# Side-chain requirements of a nanobody against a fungal DUF952 protein

The site on the DUF952 domain-containing protein from Tremellomycetes posed a mixed chemical problem. A helical stretch rich in acidic and polar side chains lay beside loops bearing aliphatic, aromatic and glycine residues. A binder had to cover the nonpolar surface while offering partners to the polar groups that it shielded from water.

Target sequence: MSQSPEYVYKVFPSASVDSRIEGKANRGHRFYFPQPIPASHEFFLCENDLQDGFVHMSTAEQVPGVLNRYFGDVPSVSILRIDYGRLSAFKRVTWDQASNGEKYPHLHGFLEGESVDSFKEIEKGQNPTWDASLKTISDWLK

Starting nanobody: DVQLQASGGGSVQAGGSLRLSCVASQNIDSFNAMGWYRQVPGSQRERVALIALGLTLYAGSVEGRFTISRDNAKNSIYLQMNNLKPEDSAVYYCRANIGREYWGQGTQVTVSS

Here is the predicted structure of the unmutated complex.
């Protein structure tokens, strides 16, 4: 039987802009995570997260499909690896079925630094898919 | 399935006010997101106002003039539109997300110069 995963993942386009603020706070600046990430750091909401009212996340197995289906037009992404046990202990996470029949984790709140285990940035490069770039992080994406 | 019934549209002179209502077929206490969108023919729908994740957000073009609100006892969402301008003319749709999205049928707002 399946069990709760150790990690879930959040993908951001690396040139992301905080959708809560229509161009004011993030105007002209590149997206960047503070390092080290403060425990209280509140990550911004992507447009789809804001529109849907929850933060979209993925399992390790779902990340390649998410990247190839939805992020084909961006040059690079940042991927947060999130400690599921720490996240779900304090925040509501639901597993909702998508049109493809798979259940995806949805966070009903803000993602904060205390839940983040680590992160990676990868570039698509000249490849037709993200598959080659994903191989460079395969040991981390589990 | 959730049904959303939007109403309150109509014709008004510039500077006037209208209040849109959207009634849901079920309790809205736990809805993930609720909002108002508008569309003119030939354009994409645009977000006008949104309640999500404890936030209330407005498009820049309507901020200070429009107010979104909810009344959980009536399963209803409202958009109070003040100081209306001709560029506010559109079909207005209410939207809710409860794990998947649902749309109302729309209500026409027409603002004359």
């Amino acid at each position: 039987m399946s069990q709760s995963p150790e990690y879930v993942y959040k993908v951001f386009p690396s040139a992301s802009v905080d959708s809560r603020i229509e161009g004011k706070a993030n105007r002209g600046h590149r997206f960047y995570f503070p390092q080290p990430i403060p425990a209280s750091h509140e990550f911004f909401l992507c447009e789809n997260d804001l529109q849907d009212g929850f933060v979209h996340m993925s399992t390790a197995e779902q990340v390649p499909g998410v990247l190839n289906r939805y992020f084909g037009d961006v040059p690079s992404v940042s991927i947060l690896r999130i400690d599921y046990g720490r996240l779900s202990a304090f925040k509501r996470v639901t597993w909702d079925q998508a049109s493809n029949g798979e259940k995806y984790p949805h966070l009903h709140g803000f993602l904060e630094g205390e839940s983040v285990d680590s992160f990676k940035e990868i570039e698509k490069g000249q490849n037709p898919t993200w598959d080659a770039s994903l191989k460079t992080i395969s040991d981390w994406l589990k | 399935d959730v049904q959303l019934q939007a109403s309150g549209g109509g014709s008004v002179q510039a500077g006037g006010s209208l209040r849109l209502s959207c009634v849901a077929s079920q309790n809205i206490d736990s809805f993930n997101a609720m909002g108002w969108y508008r569309q003119v023919p030939g354009s994409q729908r645009e977000r006008v106002a949104l309640i999500a994740l404890g936030l209330t957000l407005y498009a820049g073009s309507v901020e200070g003039r429009f107010t979104i609100s909810r009344d959980n006892a009536k399963n209803s969402i409202y958009l109070q539109m003040n100081n209306l301008k001709p560029e506010d003319s559109a079909v207005y749709y209410c939207r809710a997300n409860i794990g998947r999205e649902y749309w109302g049928q729309g209500t026409q707002v027409t603002v004359s110069s």

All structures and effects on binding described here were computed, not measured. Residues were numbered sequentially along each chain, without an antibody numbering scheme.

## The helical stretch and its flanking loops

The first mutant, Leu55→Phe + Arg95→Trp, ended up with worse predicted binding than the starting design. Binder Leu55 in CDR2 had rested against target Arg20 and Phe110, while Arg95 in CDR3 had formed a salt bridge with target Asp52 and a hydrogen bond to the Gln51 backbone. The mutant could not be placed reliably. Losing the positive charge was a plausible cause, although the mutations were not separated.

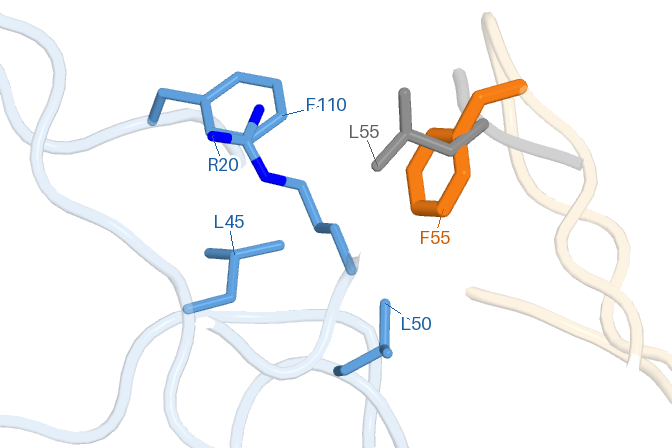
Leu55→Phe laid onto the earlier pose, with the old side chain gray, the new one orange, and target Arg20, Leu45, Leu50 and Phe110 blue. The close-ups each come from a single predicted structure, whose polar contacts are dashed; the text counts only contacts that most of the models share.

Once Ala33→Ser was introduced, the nanobody became a weaker binder in the prediction. This CDR1 alanine had only grazed the target from Leu50 to Gly53, and the mutant's position was uncertain. The contacts did not explain the loss.

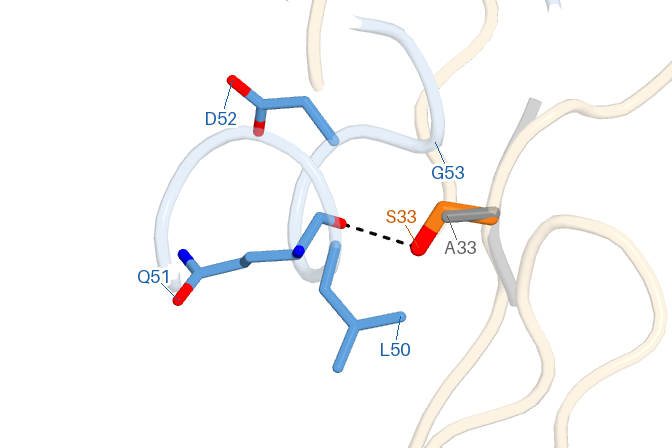
Ala33→Ser beside target Leu50, Gln51, Asp52 and Gly53.

Arg95→His, compared with the starting design, produced looser modelled binding. No dependable pose replaced the arginine's contacts with target Gln51 and Asp52. Histidine is shorter and mostly neutral, which suggested that the acidic partner called for reach, charge or both.

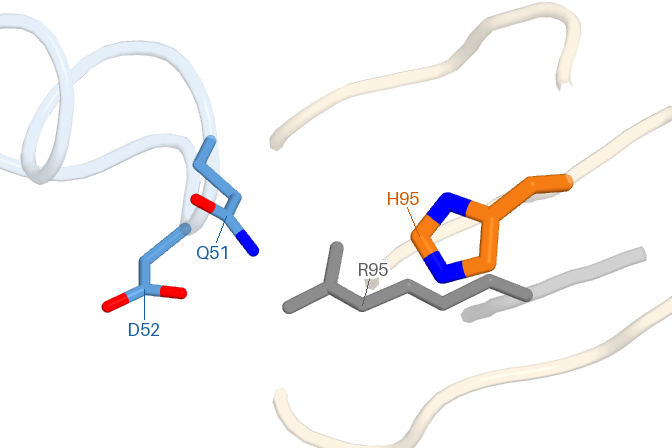
Arg95→His beside target Gln51 and Asp52.

Ala33→Leu + Ala59→Gln was expected to lower affinity, and the starting design was again retained. Binder Ala59 had made no lasting contact, whereas Ala33 lay close to the target helix. Leucine may have crowded that space, but the mutant gave no trustworthy structure to confirm this.

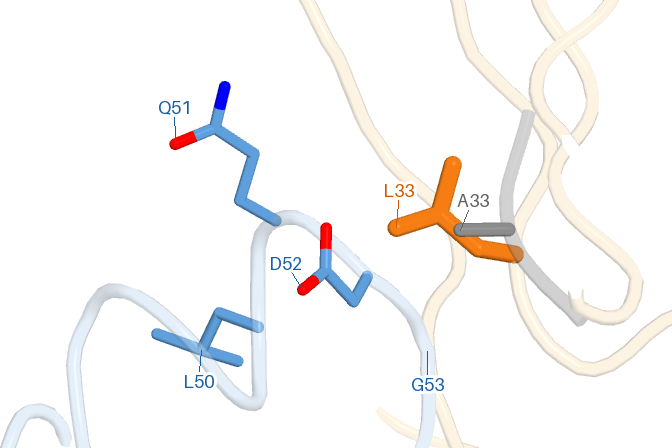
Ala33→Leu facing target Leu50 through Gly53.

The Leu57→Val mutant's predicted grip was tighter than before, making it the best design so far. The shorter CDR2 side chain kept its contact with target Leu50 but lost that with Arg20, while binder framework residues Tyr37 and Arg47 gained hydrogen bonds to target Gln51. Trimming the side chain may have let the framework settle against the helix.

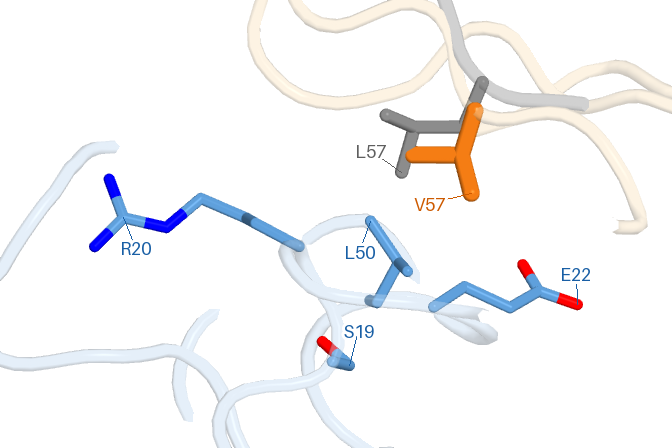
Leu57→Val among target Ser19, Arg20, Glu22 and Leu50.

## The surface around target Gly53 and Leu50

For Asn32→Ser + Ala33→Pro, computed affinity fell sharply relative to the Val57 design. Binder Asn32 had lain against target Gly53, with Ala33 skimming the adjacent helix, and no convincing arrangement survived. Proline restricts the backbone and could have distorted CDR1, though shortening the asparagine might also have contributed.

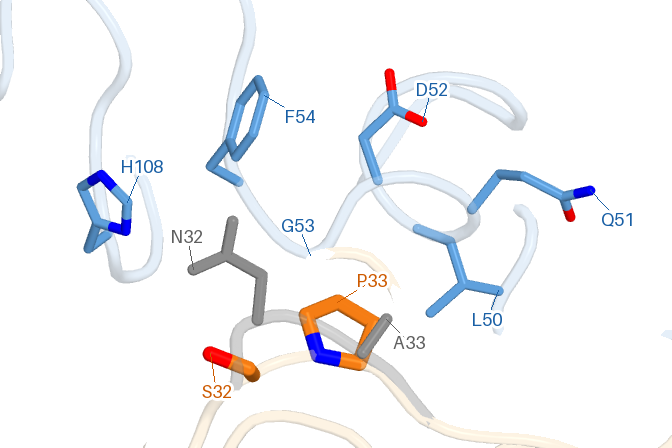
Asn32→Ser + Ala33→Pro laid onto the earlier pose, near target Asp52, Gly53, Phe54 and His108.

As for Asn32→His + Leu50→Lys, the nanobody ended up binding far worse in the model. Binder Asn32 had touched target Gly53, and the binder's Leu50 had met the target's own Leu50. The mutant lacked a reliable pose, possibly because lysine brought a charge into this nonpolar contact or because histidine fitted poorly.

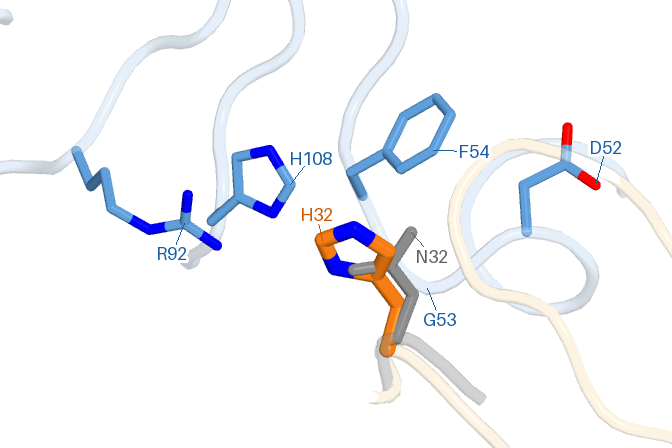
Asn32→His laid onto the earlier pose, near target Gly53, Phe54, Arg92 and His108.

Once Leu53→Thr + Arg95→Ser was introduced, the nanobody was predicted to become a much weaker binder. Binder Leu53 had covered target Leu45, Gly53 and Gly109, and Arg95 had paired with target Asp52. Small polar replacements removed hydrophobic surface and charge together, which probably accounted for the absence of a well-defined complex.

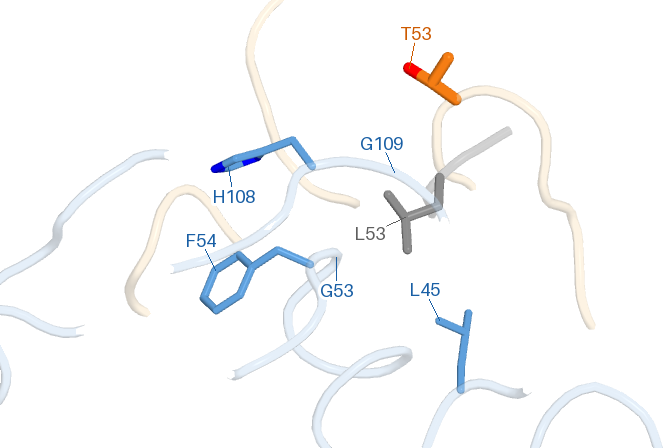
Leu53→Thr laid onto the earlier pose, near target Leu45, Gly53 and Gly109.

Ser30→Thr + Leu53→Phe, compared with the best design so far, produced tighter predicted binding, and both mutations were carried forward. Binder position 30 made no persistent contact in either form. Phe53 kept the leucine's partners and also reached target Leu50, Phe54, Val55 and Phe110. A flat ring suits the backbone left exposed by glycines, so it was the likelier contributor, though not tested alone. Binder Ala33 also came to rest on target Asp52, while the framework hydrogen bonds to target Gln51 and the contact between binder Leu55 and target Phe110 were lost.

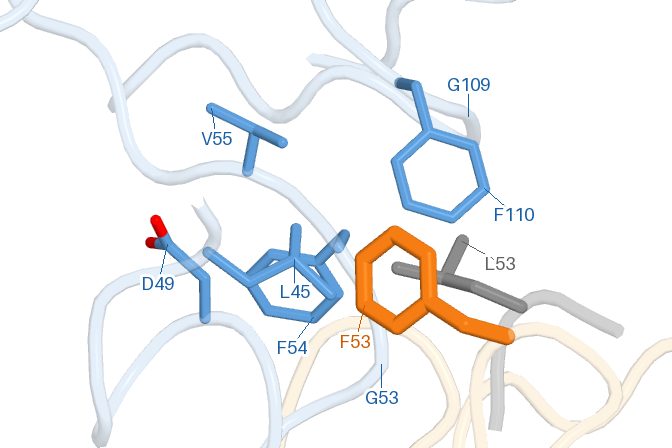
Leu53→Phe among target Leu45, Gly53, Phe54, Val55, Gly109 and Phe110.

Thr30→Ser + Ala33→Ser was expected to leave affinity essentially intact and was not adopted. Binder position 30 still had no steady partner. Ser33 exchanged the alanine's contact with target Asp52 for a hydrogen bond to the Gln51 backbone, and binder Phe53 reached target Asp49. Since serine had been unfavorable in the starting design, its effect apparently depended on the surrounding residues.

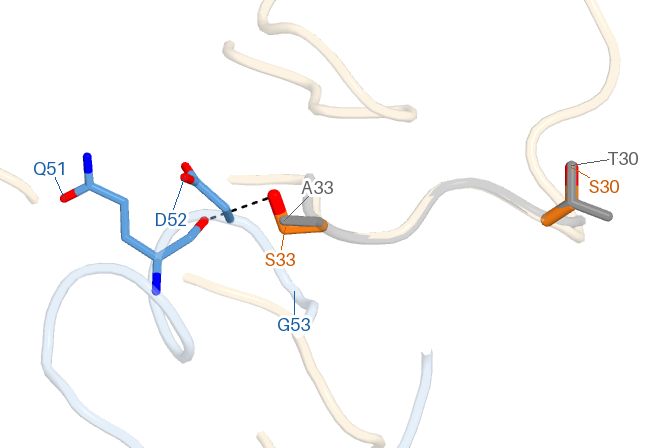
Thr30→Ser + Ala33→Ser with target Gln51, Asp52 and Gly53.

The Asn32→Leu + Phe53→Trp mutant's modelled grip was far looser than before. Binder Asn32 had contacted target Gly53 and Phe54 and hydrogen-bonded to His108, which a leucine side chain cannot do. Tryptophan may also have been too large for the space that Phe53 occupied. Without a credible pose, these explanations could not be distinguished.

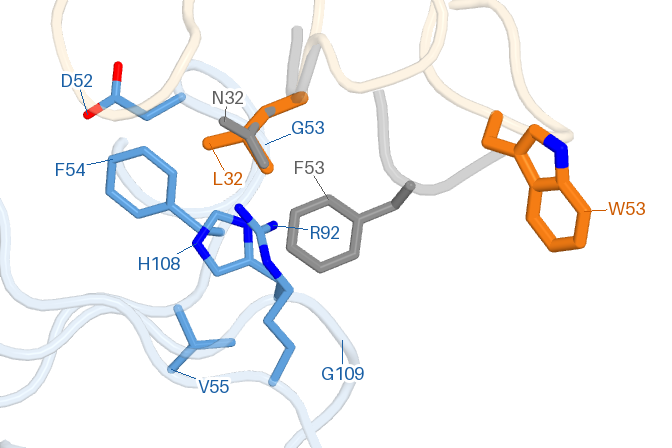
Asn32→Leu + Phe53→Trp laid onto the earlier pose, near target Gly53, Phe54, His108 and Gly109.

For Leu50→Ser + Phe53→Met, predicted affinity dropped steeply, and the binding geometry became uncertain. Serine offered little nonpolar surface to target Leu50, and flexible methionine lacked the flat face that had spanned the target's Gly53 and Gly109 loops. Either loss could have been responsible.

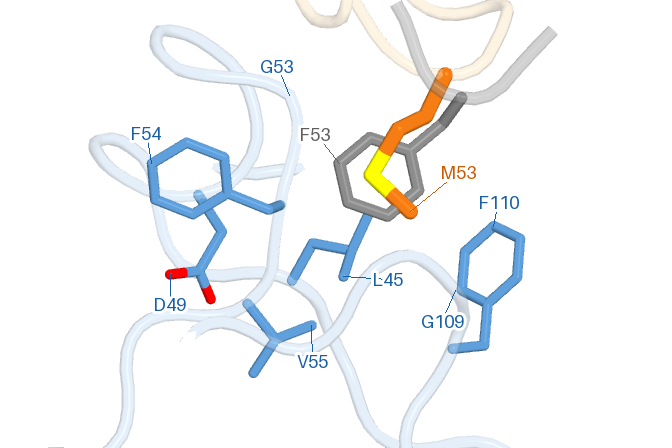
Phe53→Met among target Leu45, Gly53, Phe54, Gly109 and Phe110.

## The junction of helix and loop at target Asp52 and Phe54

As for Phe53→Ile + Asn97→Gly, computed binding ended up far worse. Binder Asn97 in CDR3 had hydrogen-bonded to target Asp52 and lain against Asp52 and Phe54. Glycine removed that side chain, while branched isoleucine probably covered less of the neighboring loops than the ring had. No secure placement emerged.

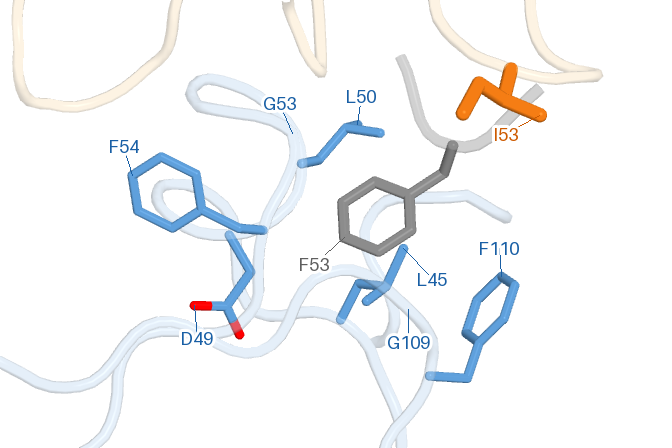
Phe53→Ile laid onto the earlier pose, near target Leu45, Leu50, Gly53 and Phe110.

Once Val57→Leu + Asn97→Tyr was introduced, predicted binding became neither appreciably tighter nor weaker, and the pair was not kept. Binder Leu57 pressed on target Leu50, which valine had only brushed in this background. Tyr97 retained contact with target Asp52 and Phe54 without the hydrogen bond, and binder Phe53 reached target Asp49. The mutations may have been individually neutral or may have offset each other.

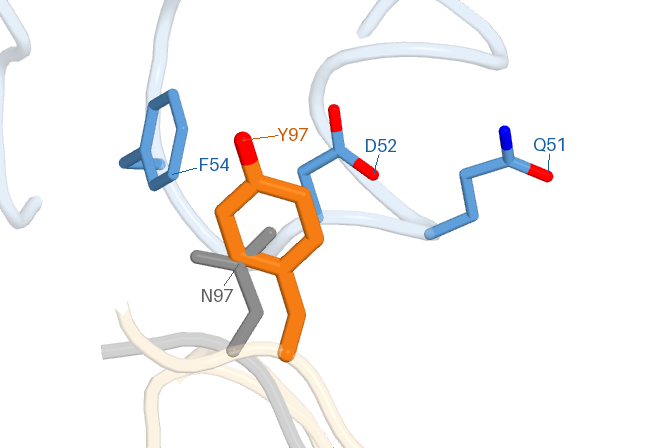
Asn97→Tyr beside target Gln51, Asp52 and Phe54.

Ala33→Tyr + Phe53→Leu, compared with the best design so far, produced much looser modelled binding. Binder Ala33 had sat directly against target Asp52, and the mutant had no clear pose. Leucine at binder position 53 had supported a defined complex earlier, so crowding by tyrosine probably added to any cost of losing the phenyl ring.

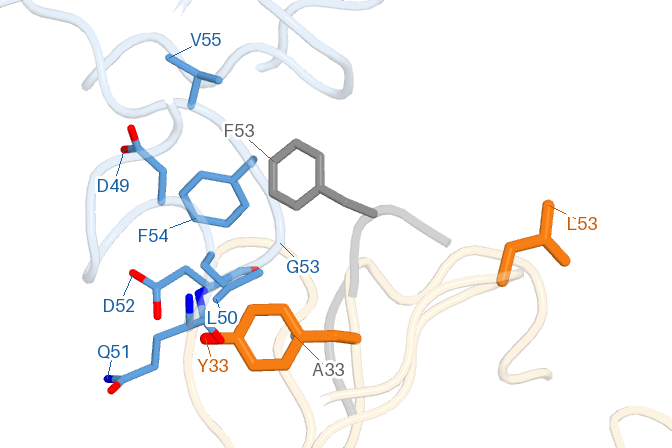
Ala33→Tyr + Phe53→Leu laid onto the earlier pose, along target Asp49 through Val55.

Leu50→Ile + Asn97→Tyr was expected to raise affinity, and both mutations were retained. Binder Ile50 kept the contact with target Leu50 and extended to Gln51. Tyr97 again lay against target Asp52 and Phe54, giving up the asparagine's hydrogen bond. Binder Phe53 gained target Asp49, and binder Val57 settled against target Arg20 and Leu50. Isoleucine's branching may have improved the fit along the helix, but its share was not isolated from that of tyrosine.

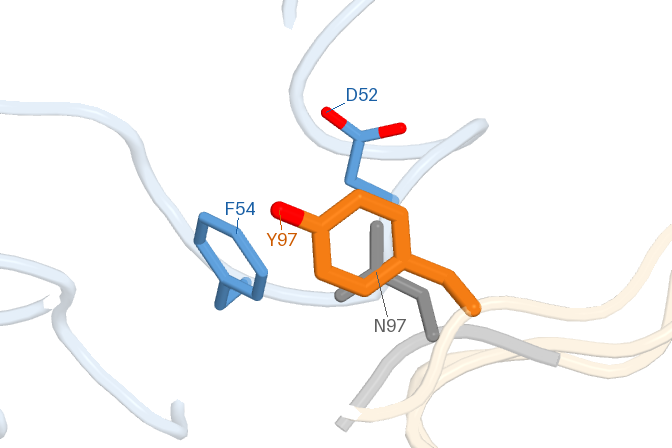
Asn97→Tyr against target Asp52 and Phe54.

## The interface as a whole

The best design overall carried Ser30→Thr + Leu50→Ile + Leu53→Phe + Leu57→Val + Asn97→Tyr. It was predicted to bind far better than the starting nanobody, although confidence in its modelled interface was only moderate.

Final sequence: DVQLQASGGGSVQAGGSLRLSCVASQNIDTFNAMGWYRQVPGSQRERVAIIAFGLTVYAGSVEGRFTISRDNAKNSIYLQMNNLKPEDSAVYYCRAYIGREYWGQGTQVTVSS

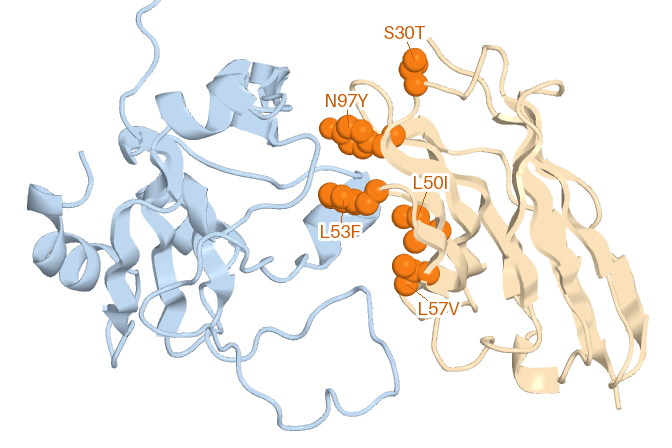
The final complex, with the target pale blue, the binder pale orange and the side chains that differ from the start as orange spheres.

The predictions favored a nonpolar CDR2 face of closely matched shape. Binder Phe53 spread across target Leu45 and the loops around Gly53 and Gly109, while binder Ile50 and Val57 met target Leu50, and binder Leu55 rested on target Arg20.

Around that face, the favored design kept polar partners. Binder Arg95 supplied a long, positive side chain to target Asp52, binder Arg47 paired with target Glu47, and binder Asn32 and Tyr37 hydrogen-bonded to target His108 and Gln51, respectively. Binder position 33 appeared to need a small residue, position 97 accepted asparagine or tyrosine against target Asp52 and Phe54, and position 30 had no evident contact role.

The predictions argued against replacing binder Arg95. On the less direct evidence of paired mutations, they also disfavored replacing Asn32, placing bulk or proline at position 33, putting a polar or charged residue at position 50, and exchanging Phe53 for a larger ring or a nonaromatic side chain.